The target is a beta-lactamase-inhibitor-like PepSY-like domain-containing protein from Bacteroidota.

Target sequence: MKKSILFILLFSIMIASCESHTEISEDKVPAAVVTAFKAKYPGATVTKWVTEKKDGQTIYEAVFKETNGGEEEAEFNADGSFIKEH

Starting binder sequence: ESEVIRRIRKALKDLKAGLDKKMSKAEAEAAFYDIMDLFLELMREDGADEVDREAMAAAFDARLKRELRLSKTALLRMADELEGVLDTYVALQQ

This is the structural model for those sequences.
Amino acid sequence: MKKSILFILLFSIMIASCESHTEISEDKVPAAVVTAFKAKYPGATVTKWVTEKKDGQTIYEAVFKETNGGEEEAEFNADGSFIKEH
Amino acid sequence: ESEVIRRIRKALKDLKAGLDKKMSKAEAEAAFYDIMDLFLELMREDGADEVDREAMAAAFDARLKRELRLSKTALLRMADELEGVLDTYVALQQ
Repeated sequence: MKKSILFILLFSIMIASCESHTEISEDKVPAAVVTAFKAKYPGATVTKWVTEKKDGQTIYEAVFKETNGGEEEAEFNADGSFIKEH
Repeated sequence: ESEVIRRIRKALKDLKAGLDKKMSKAEAEAAFYDIMDLFLELMREDGADEVDREAMAAAFDARLKRELRLSKTALLRMADELEGVLDTYVALQQ
């Protein structure tokens, strides 16, 4: 039975091995990023670090909680410069 | 363009806007499953059989659960990829 074109397109993105986003330990995060995070969010608790590979660059994302807040996310370049918060 | 396609575009637009703001992961998860149901309906319109739609639902669920464990940024990428699939599909119909 012939597969529909939509099935092929959609299924391909679902099963693709995606290395663009991976969880990493803090000891593998550039010191500049950790320093910048602590300066911007004093007292915040990081629950995990995630990397994103984008256009040959690695972006570092802190997933964290502030007191009385839900989970938040902040993105940094490898040199520690801030990109955006979610 | 079909009504289902229009509904998918709106749902993806709303999901992406919410993820850029303070939408919770739980709200995003619900929105993704609504989008999955719409894609499954579009697949049916495109001629996919029940076996293929069941395989897609399982693959979608597995991908979504992986991204939910990572971050909202990972969810945004998934939403962008879904929009790309829809855009490609629409272009192929013209």

All structures and binding outcomes described here come from computation, not from measurement.

## Candidate 1: V85T

V85T is predicted to leave binding about the same, and the starting design remains the running best. In binder helix 4, V85 lies against target L9, L10 and I13. Threonine has a similar branched shape and still meets L9 and L10, which may be why adding a hydroxyl and losing I13 matter little.

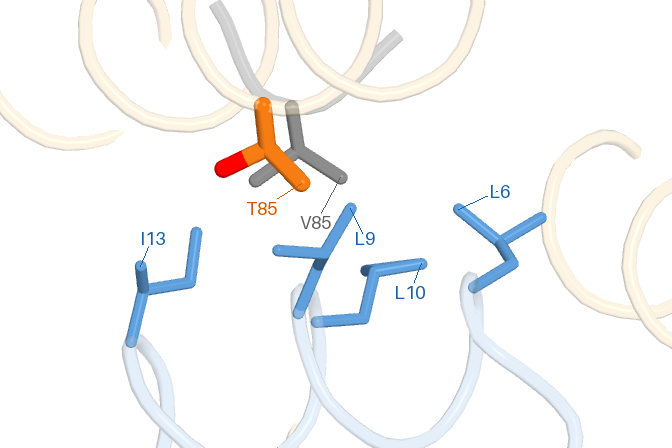
V85T beside target L6, L9, L10 and I13, with the old side chain in gray, the new one in orange and the target's residues in blue. These views use one predicted model apiece and draw its polar contacts as dashes; the text follows the consensus of the predictions, so the two can differ.

## Candidate 2: R69K

With R69K, predicted binding is essentially unchanged, so the substitution is not kept. This helix 3 residue hydrogen bonds to target K48 through its backbone, which lysine does just as arginine did.

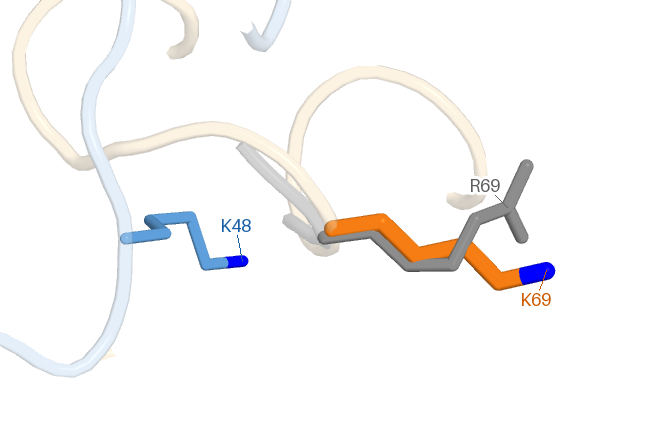
R69K shown with target K48.

## Candidate 3: S71Y

S71Y is predicted to impair binding and is dropped. Serine, in the loop before binder helix 4, hydrogen bonds to target E61, whereas tyrosine leans against target V63 and E73. Binder R77 gains a salt bridge to target E52, but binder K22 loses its bridge to target E85, and binder T73 its hydrogen bond to E61. The ring may be too large to sit here without shifting its neighbors.

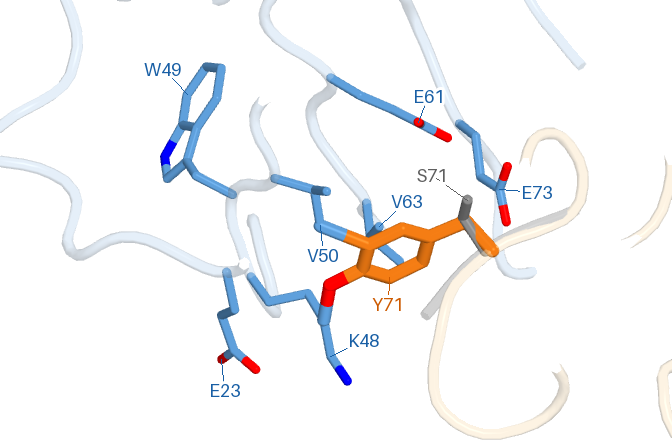
S71Y among target E23, K48, W49, V50, E61, V63 and E73.

## Candidate 4: L76F

L76F has no appreciable effect on predicted binding and is set aside. Neither leucine nor phenylalanine at this helix 4 position stays in contact with the target, so the larger side chain appears to add nothing to the interface.

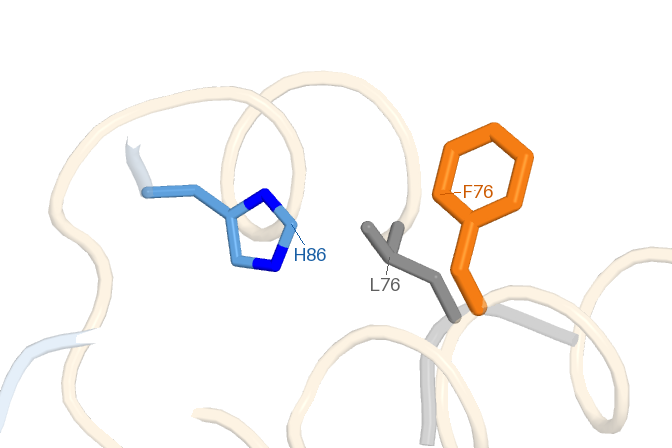
L76F shown with target H86.

## Candidate 5: T73N

Predicted binding holds roughly level with T73N, and the running best stands. Binder T73, in helix 4, hydrogen bonds to target E61, E75 and H86, and through its backbone to target E73. Asparagine bonds to target E52 and E75 instead, apparently a fair exchange on this acidic surface.

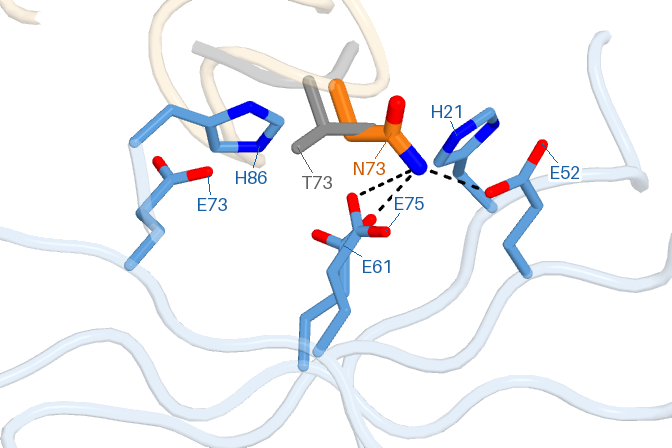
T73N with target H21, E52, E61, E73, E75 and H86.

## Candidate 6: D46N/A74V

D46N/A74V is predicted to diminish binding sharply and is discarded. In the running best, D46 of helix 2 hydrogen bonds to target S4 and the backbone of I5 and L6, while A74 of helix 4 rests against target H21. The variant cannot be placed reliably on the target. Neutral asparagine may accept those bonds less well, or valine may crowd H21, but the effects cannot be separated.

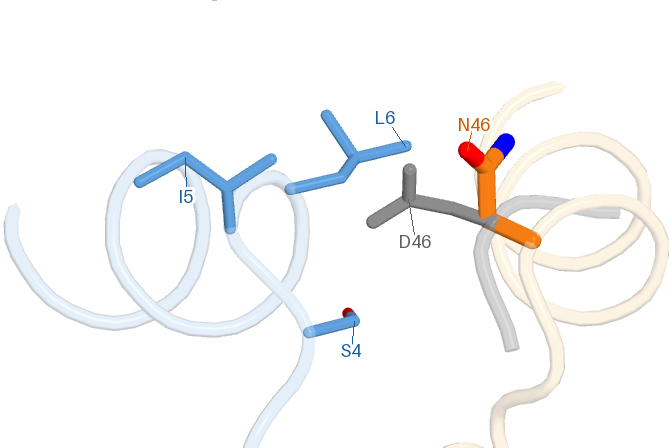
D46N, with the variant laid onto the earlier design's pose, beside target S4, I5 and L6.

## Candidate 7: S71I

The prediction for S71I is that it impairs binding, so serine stays. Isoleucine trades the hydrogen bond to target E61 for contact with target H21, V50, E61 and E73. Meanwhile binder K25 loses its salt bridge to target E71, binder T73 its bond to target H86, and binder R77 its contact with H21. As with tyrosine, the bulk may disturb the surrounding interface.

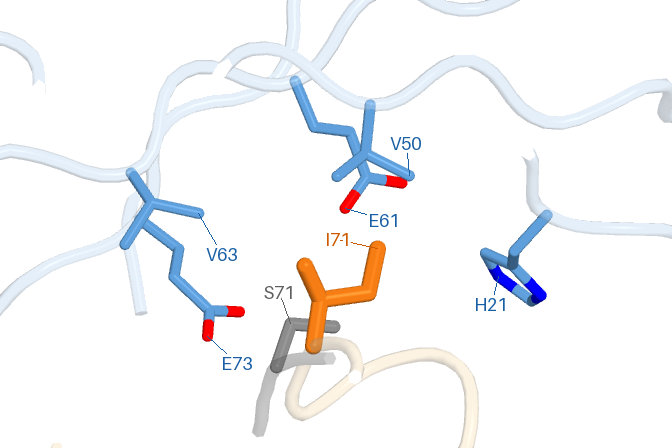
S71I among target H21, V50, E61, V63 and E73.

## Candidate 8: A55L

A55L is predicted to make little difference to binding and is not adopted. Alanine in helix 3 only grazes target F11, while leucine settles against F7 and F11. The added hydrophobic contact brings no evident benefit, and binder D46 loses its bond to the backbone of target I5.

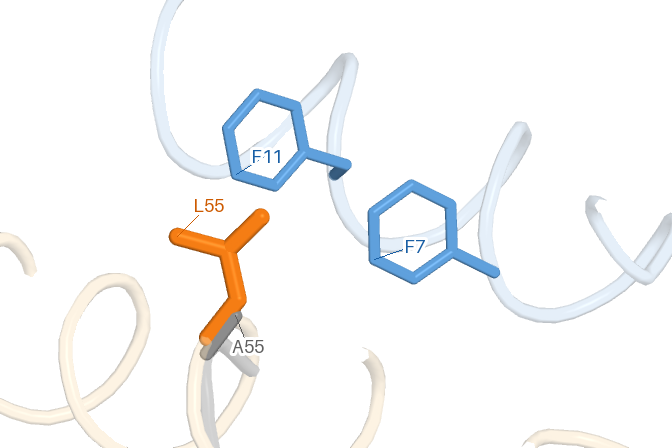
A55L next to target F7 and F11.

## Candidate 9: A55S/R66K

A55S/R66K is predicted to improve binding and becomes the running best. Both helix 3 positions sit at the edge of the interface. S55 brushes target F7 as well as F11, and K66 brushes only target C18, where arginine also skimmed M14 and A16. Binder T73 loses its hydrogen bond to target H86. These contacts do not explain the gain, and neither substitution can be credited alone.

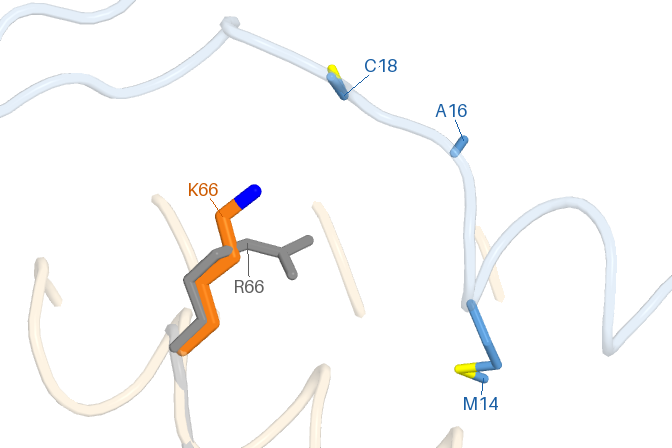
R66K near target M14, A16 and C18.

## Candidate 10: F60V

F60V is predicted to impair binding severely and is rejected. F60, in helix 3, lies against target M14, and with valine there the complex has no dependable modelled arrangement. The aromatic ring probably supplies a hydrophobic surface for the methionine that the shorter valine cannot, and it may also support the binder's fold.

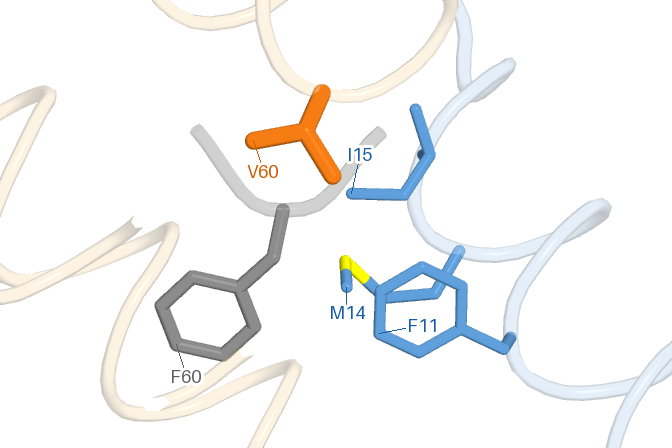
F60V with target F11, M14 and I15.

## Candidate 11: L70R

A large drop in predicted binding follows L70R, which is not kept. Leucine in helix 3 contacts target H21. Arginine leaves H21 to hydrogen bond with the backbone of target C18, and its own backbone bonds to target K48. Binder T73 gains hydrogen bonds, but binder L19 and K22 lose target H86, and binder S71 loses target E61. A long, charged side chain seems a poor replacement for leucine here.

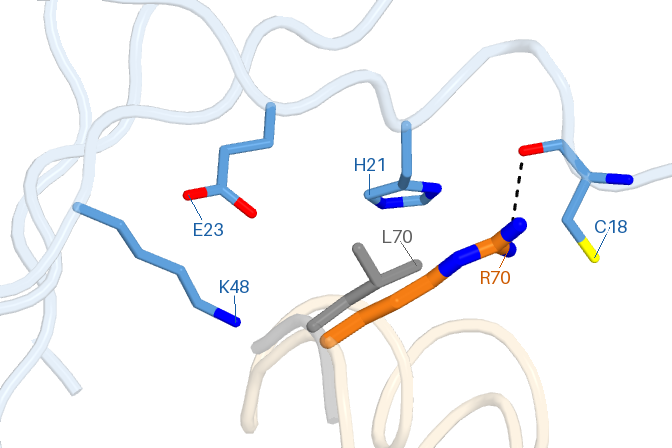
L70R among target C18, H21, E23 and K48.

## Candidate 12: T73N

T73N, now on the A55S/R66K background, is predicted to diminish binding and is dropped. In this design threonine hydrogen bonds to target H21 and E61 and lies against E61, E75 and H86. Asparagine again bonds to target E52 and E75, while binder L70 loses contact with H21. The same substitution was neutral earlier, perhaps because threonine then had no bond with H21 to give up.

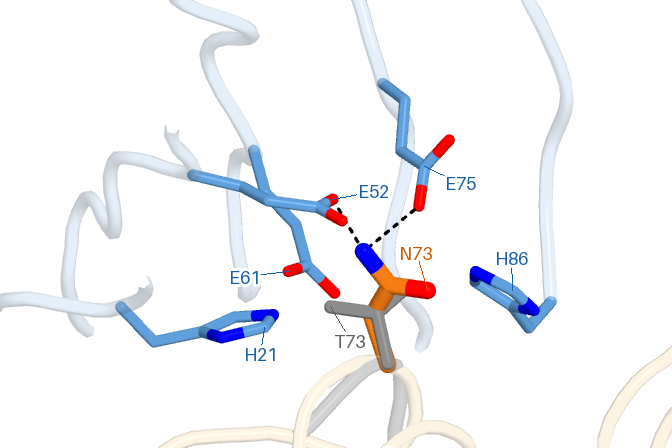
T73N with target H21, E52, E61, E75 and H86.

## Candidate 13: R69D/L70F

Together, R69D/L70F are predicted to impair binding greatly, and the running best is unchanged. D69 keeps the backbone hydrogen bond to target K48, while F70 still meets target H21 and adds its own backbone bond to K48. Farther off, binder L19 and K22 lose target H86, and binder R77 loses its packing against target S20. The charge reversal, the larger ring or both could be responsible.

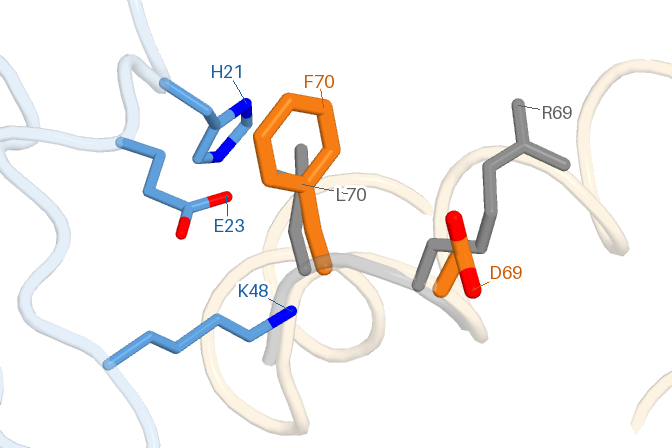
L70F and R69D with target H21, E23 and K48.

## Candidate 14: S55F/R77F

S55F/R77F leaves predicted binding much as it was and is not carried forward. F55 makes fuller contact with target F7 and F11, as leucine did, though binder A59 loses F11. In helix 4, F77 gives up arginine's hydrogen bond to target S20 but covers C18 as well as S20 and H21. Gains and losses may cancel.

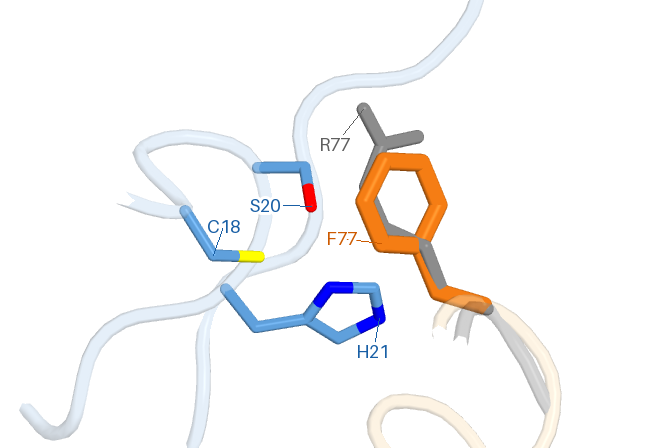
R77F beside target C18, S20 and H21.

## Candidate 15: D20S

D20S is predicted to diminish binding substantially, so aspartate is retained. D20, in helix 1, forms a salt bridge with target K84. Serine, shorter and uncharged, only skims target E85 and H86. Binder K22, A74 and R77 also lose interactions, which suggests that the charge pair helps position the binder against the target's final strand.

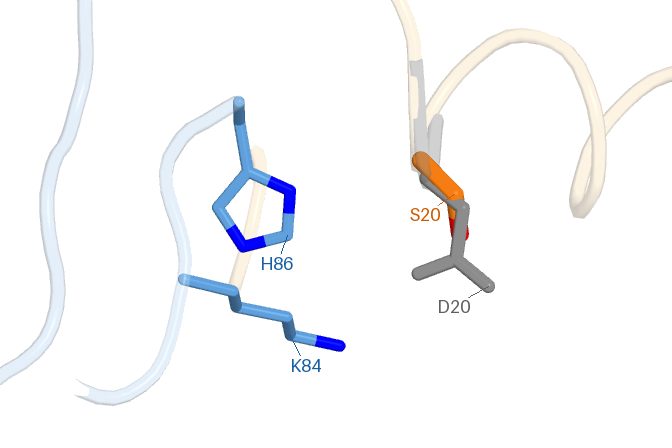
D20S with target K84 and H86.

## Candidate 16: L19F/L82F

For L19F/L82F, the prediction is strongly impaired binding, and neither substitution is kept. In helix 1, L19 has a backbone hydrogen bond to target H86, which F19 merely grazes. In helix 4, F82 extends leucine's contact with target I13 to L10 and M14, while binder A59 loses target F11 and M14. Either ring might be displacing its neighbors.

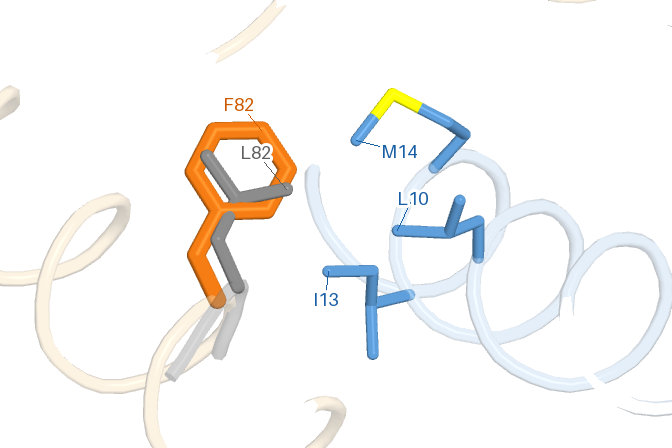
L82F against target L10, I13 and M14.

## Candidate 17: A59I

A59I is predicted to diminish binding and is left behind. Isoleucine in helix 3 meets the same target residues as alanine, F11 and M14, while binder L70 loses target H21 and binder R77 loses its packing against target S20. Alanine may already fill the available space, leaving a branched side chain to nudge the helices out of place.

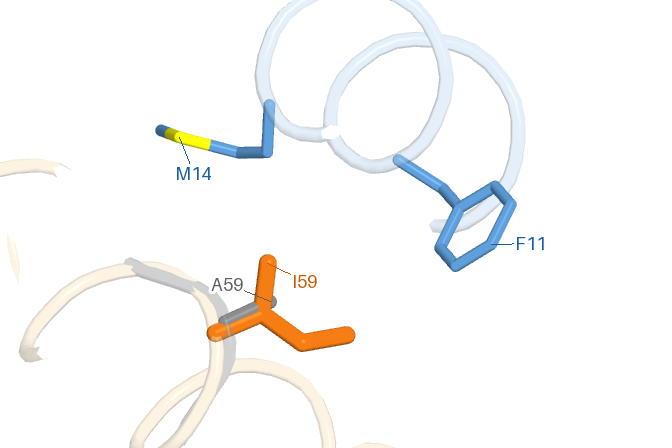
A59I beside target F11 and M14.

## Candidate 18: M56A

M56A is predicted to boost binding and joins A55S/R66K in the running best. Methionine in helix 3 contacts target F7, L10 and F11, whereas alanine keeps only F7. Binder F39 gains target L6 and binder S55 gains F11, though binder L19, A59 and L82 each lose an interaction. Removing bulk may let the target helix settle more comfortably, but the contacts alone do not establish this.

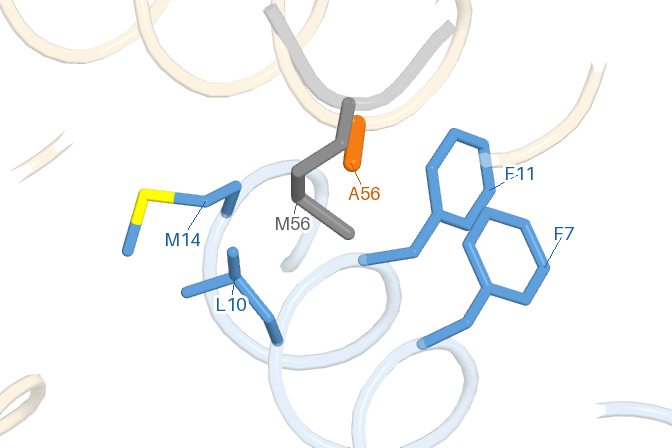
M56A with target F7, L10, F11 and M14.

## Candidate 19: S71V

With S71V, binding is predicted to improve, and the substitution is kept. Valine replaces the hydrogen bond to target E61 with packing against target V50, E61 and E73. Binder L19 regains its backbone bond to target H86, and binder K25 forms a salt bridge with E73, although binder D46 loses its packing against target S4. Valine may fill this spot without the crowding of isoleucine or tyrosine, but those were tried on the starting design, so the background could also matter.

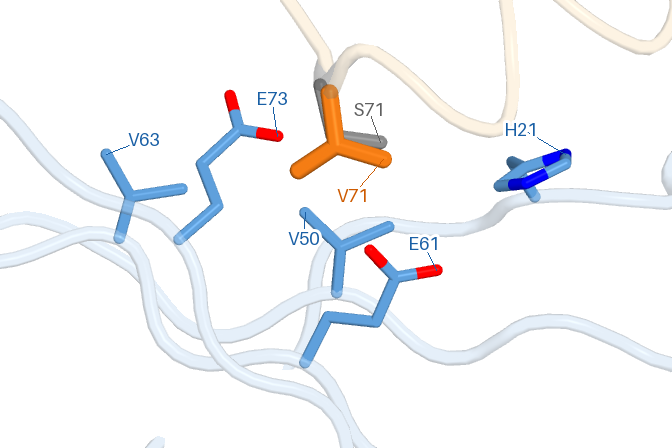
S71V among target H21, V50, E61, V63 and E73.

## The resulting design

The best design overall carries A55S/M56A/R66K/S71V. Its interface is modelled with confidence, and it is predicted to bind far better than the starting design.

Final binder sequence: ESEVIRRIRKALKDLKAGLDKKMSKAEAEAAFYDIMDLFLELMREDGADEVDRESAAAAFDARLKKELRLVKTALLRMADELEGVLDTYVALQQ

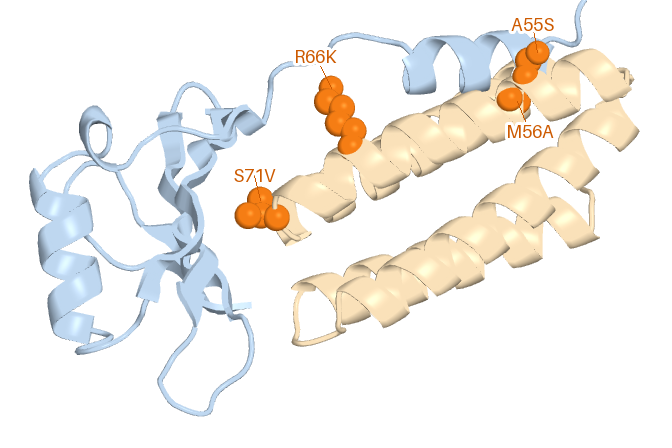
The whole final complex, with the target in pale blue, the binder in pale orange and the side chains that differ from the start as orange spheres.

## What this target wants from a binder

The predictions favor a hydrophobic cradle for the target helix running from I5 to M14. Binder F39, L42, M43, F60, M78, L82, V85, Y89 and L92 line it, and binder D46 hydrogen bonds to its start. Most of these were never varied alone, but F60 was, and the result argues for keeping a large aromatic side chain against target M14. Facing target F7 and F11, alanine is favored at binder positions 56 and 59, and enlarging position 55 shows no benefit.

On the target's strands, the predictions favor an acidic residue at binder position 20 to pair with target K84, with binder K22 and K25 meeting target E85 and E73 in the final model. They also favor a compact hydrophobic residue, valine, at binder position 71 against target V50, and threonine at 73 to hydrogen bond with target H21 and E61. Leucine is the best-supported choice at binder position 70.

The single substitutions to avoid are those that remove the charge at binder position 20, shrink 60, put arginine at 70, enlarge 59 or go beyond valine's size at 71. D46N/A74V, R69D/L70F and L19F/L82F are disfavored as pairs. Against this target, a side chain that touches more residues is often no better in the predictions, and the fit of the surrounding interface appears to matter more.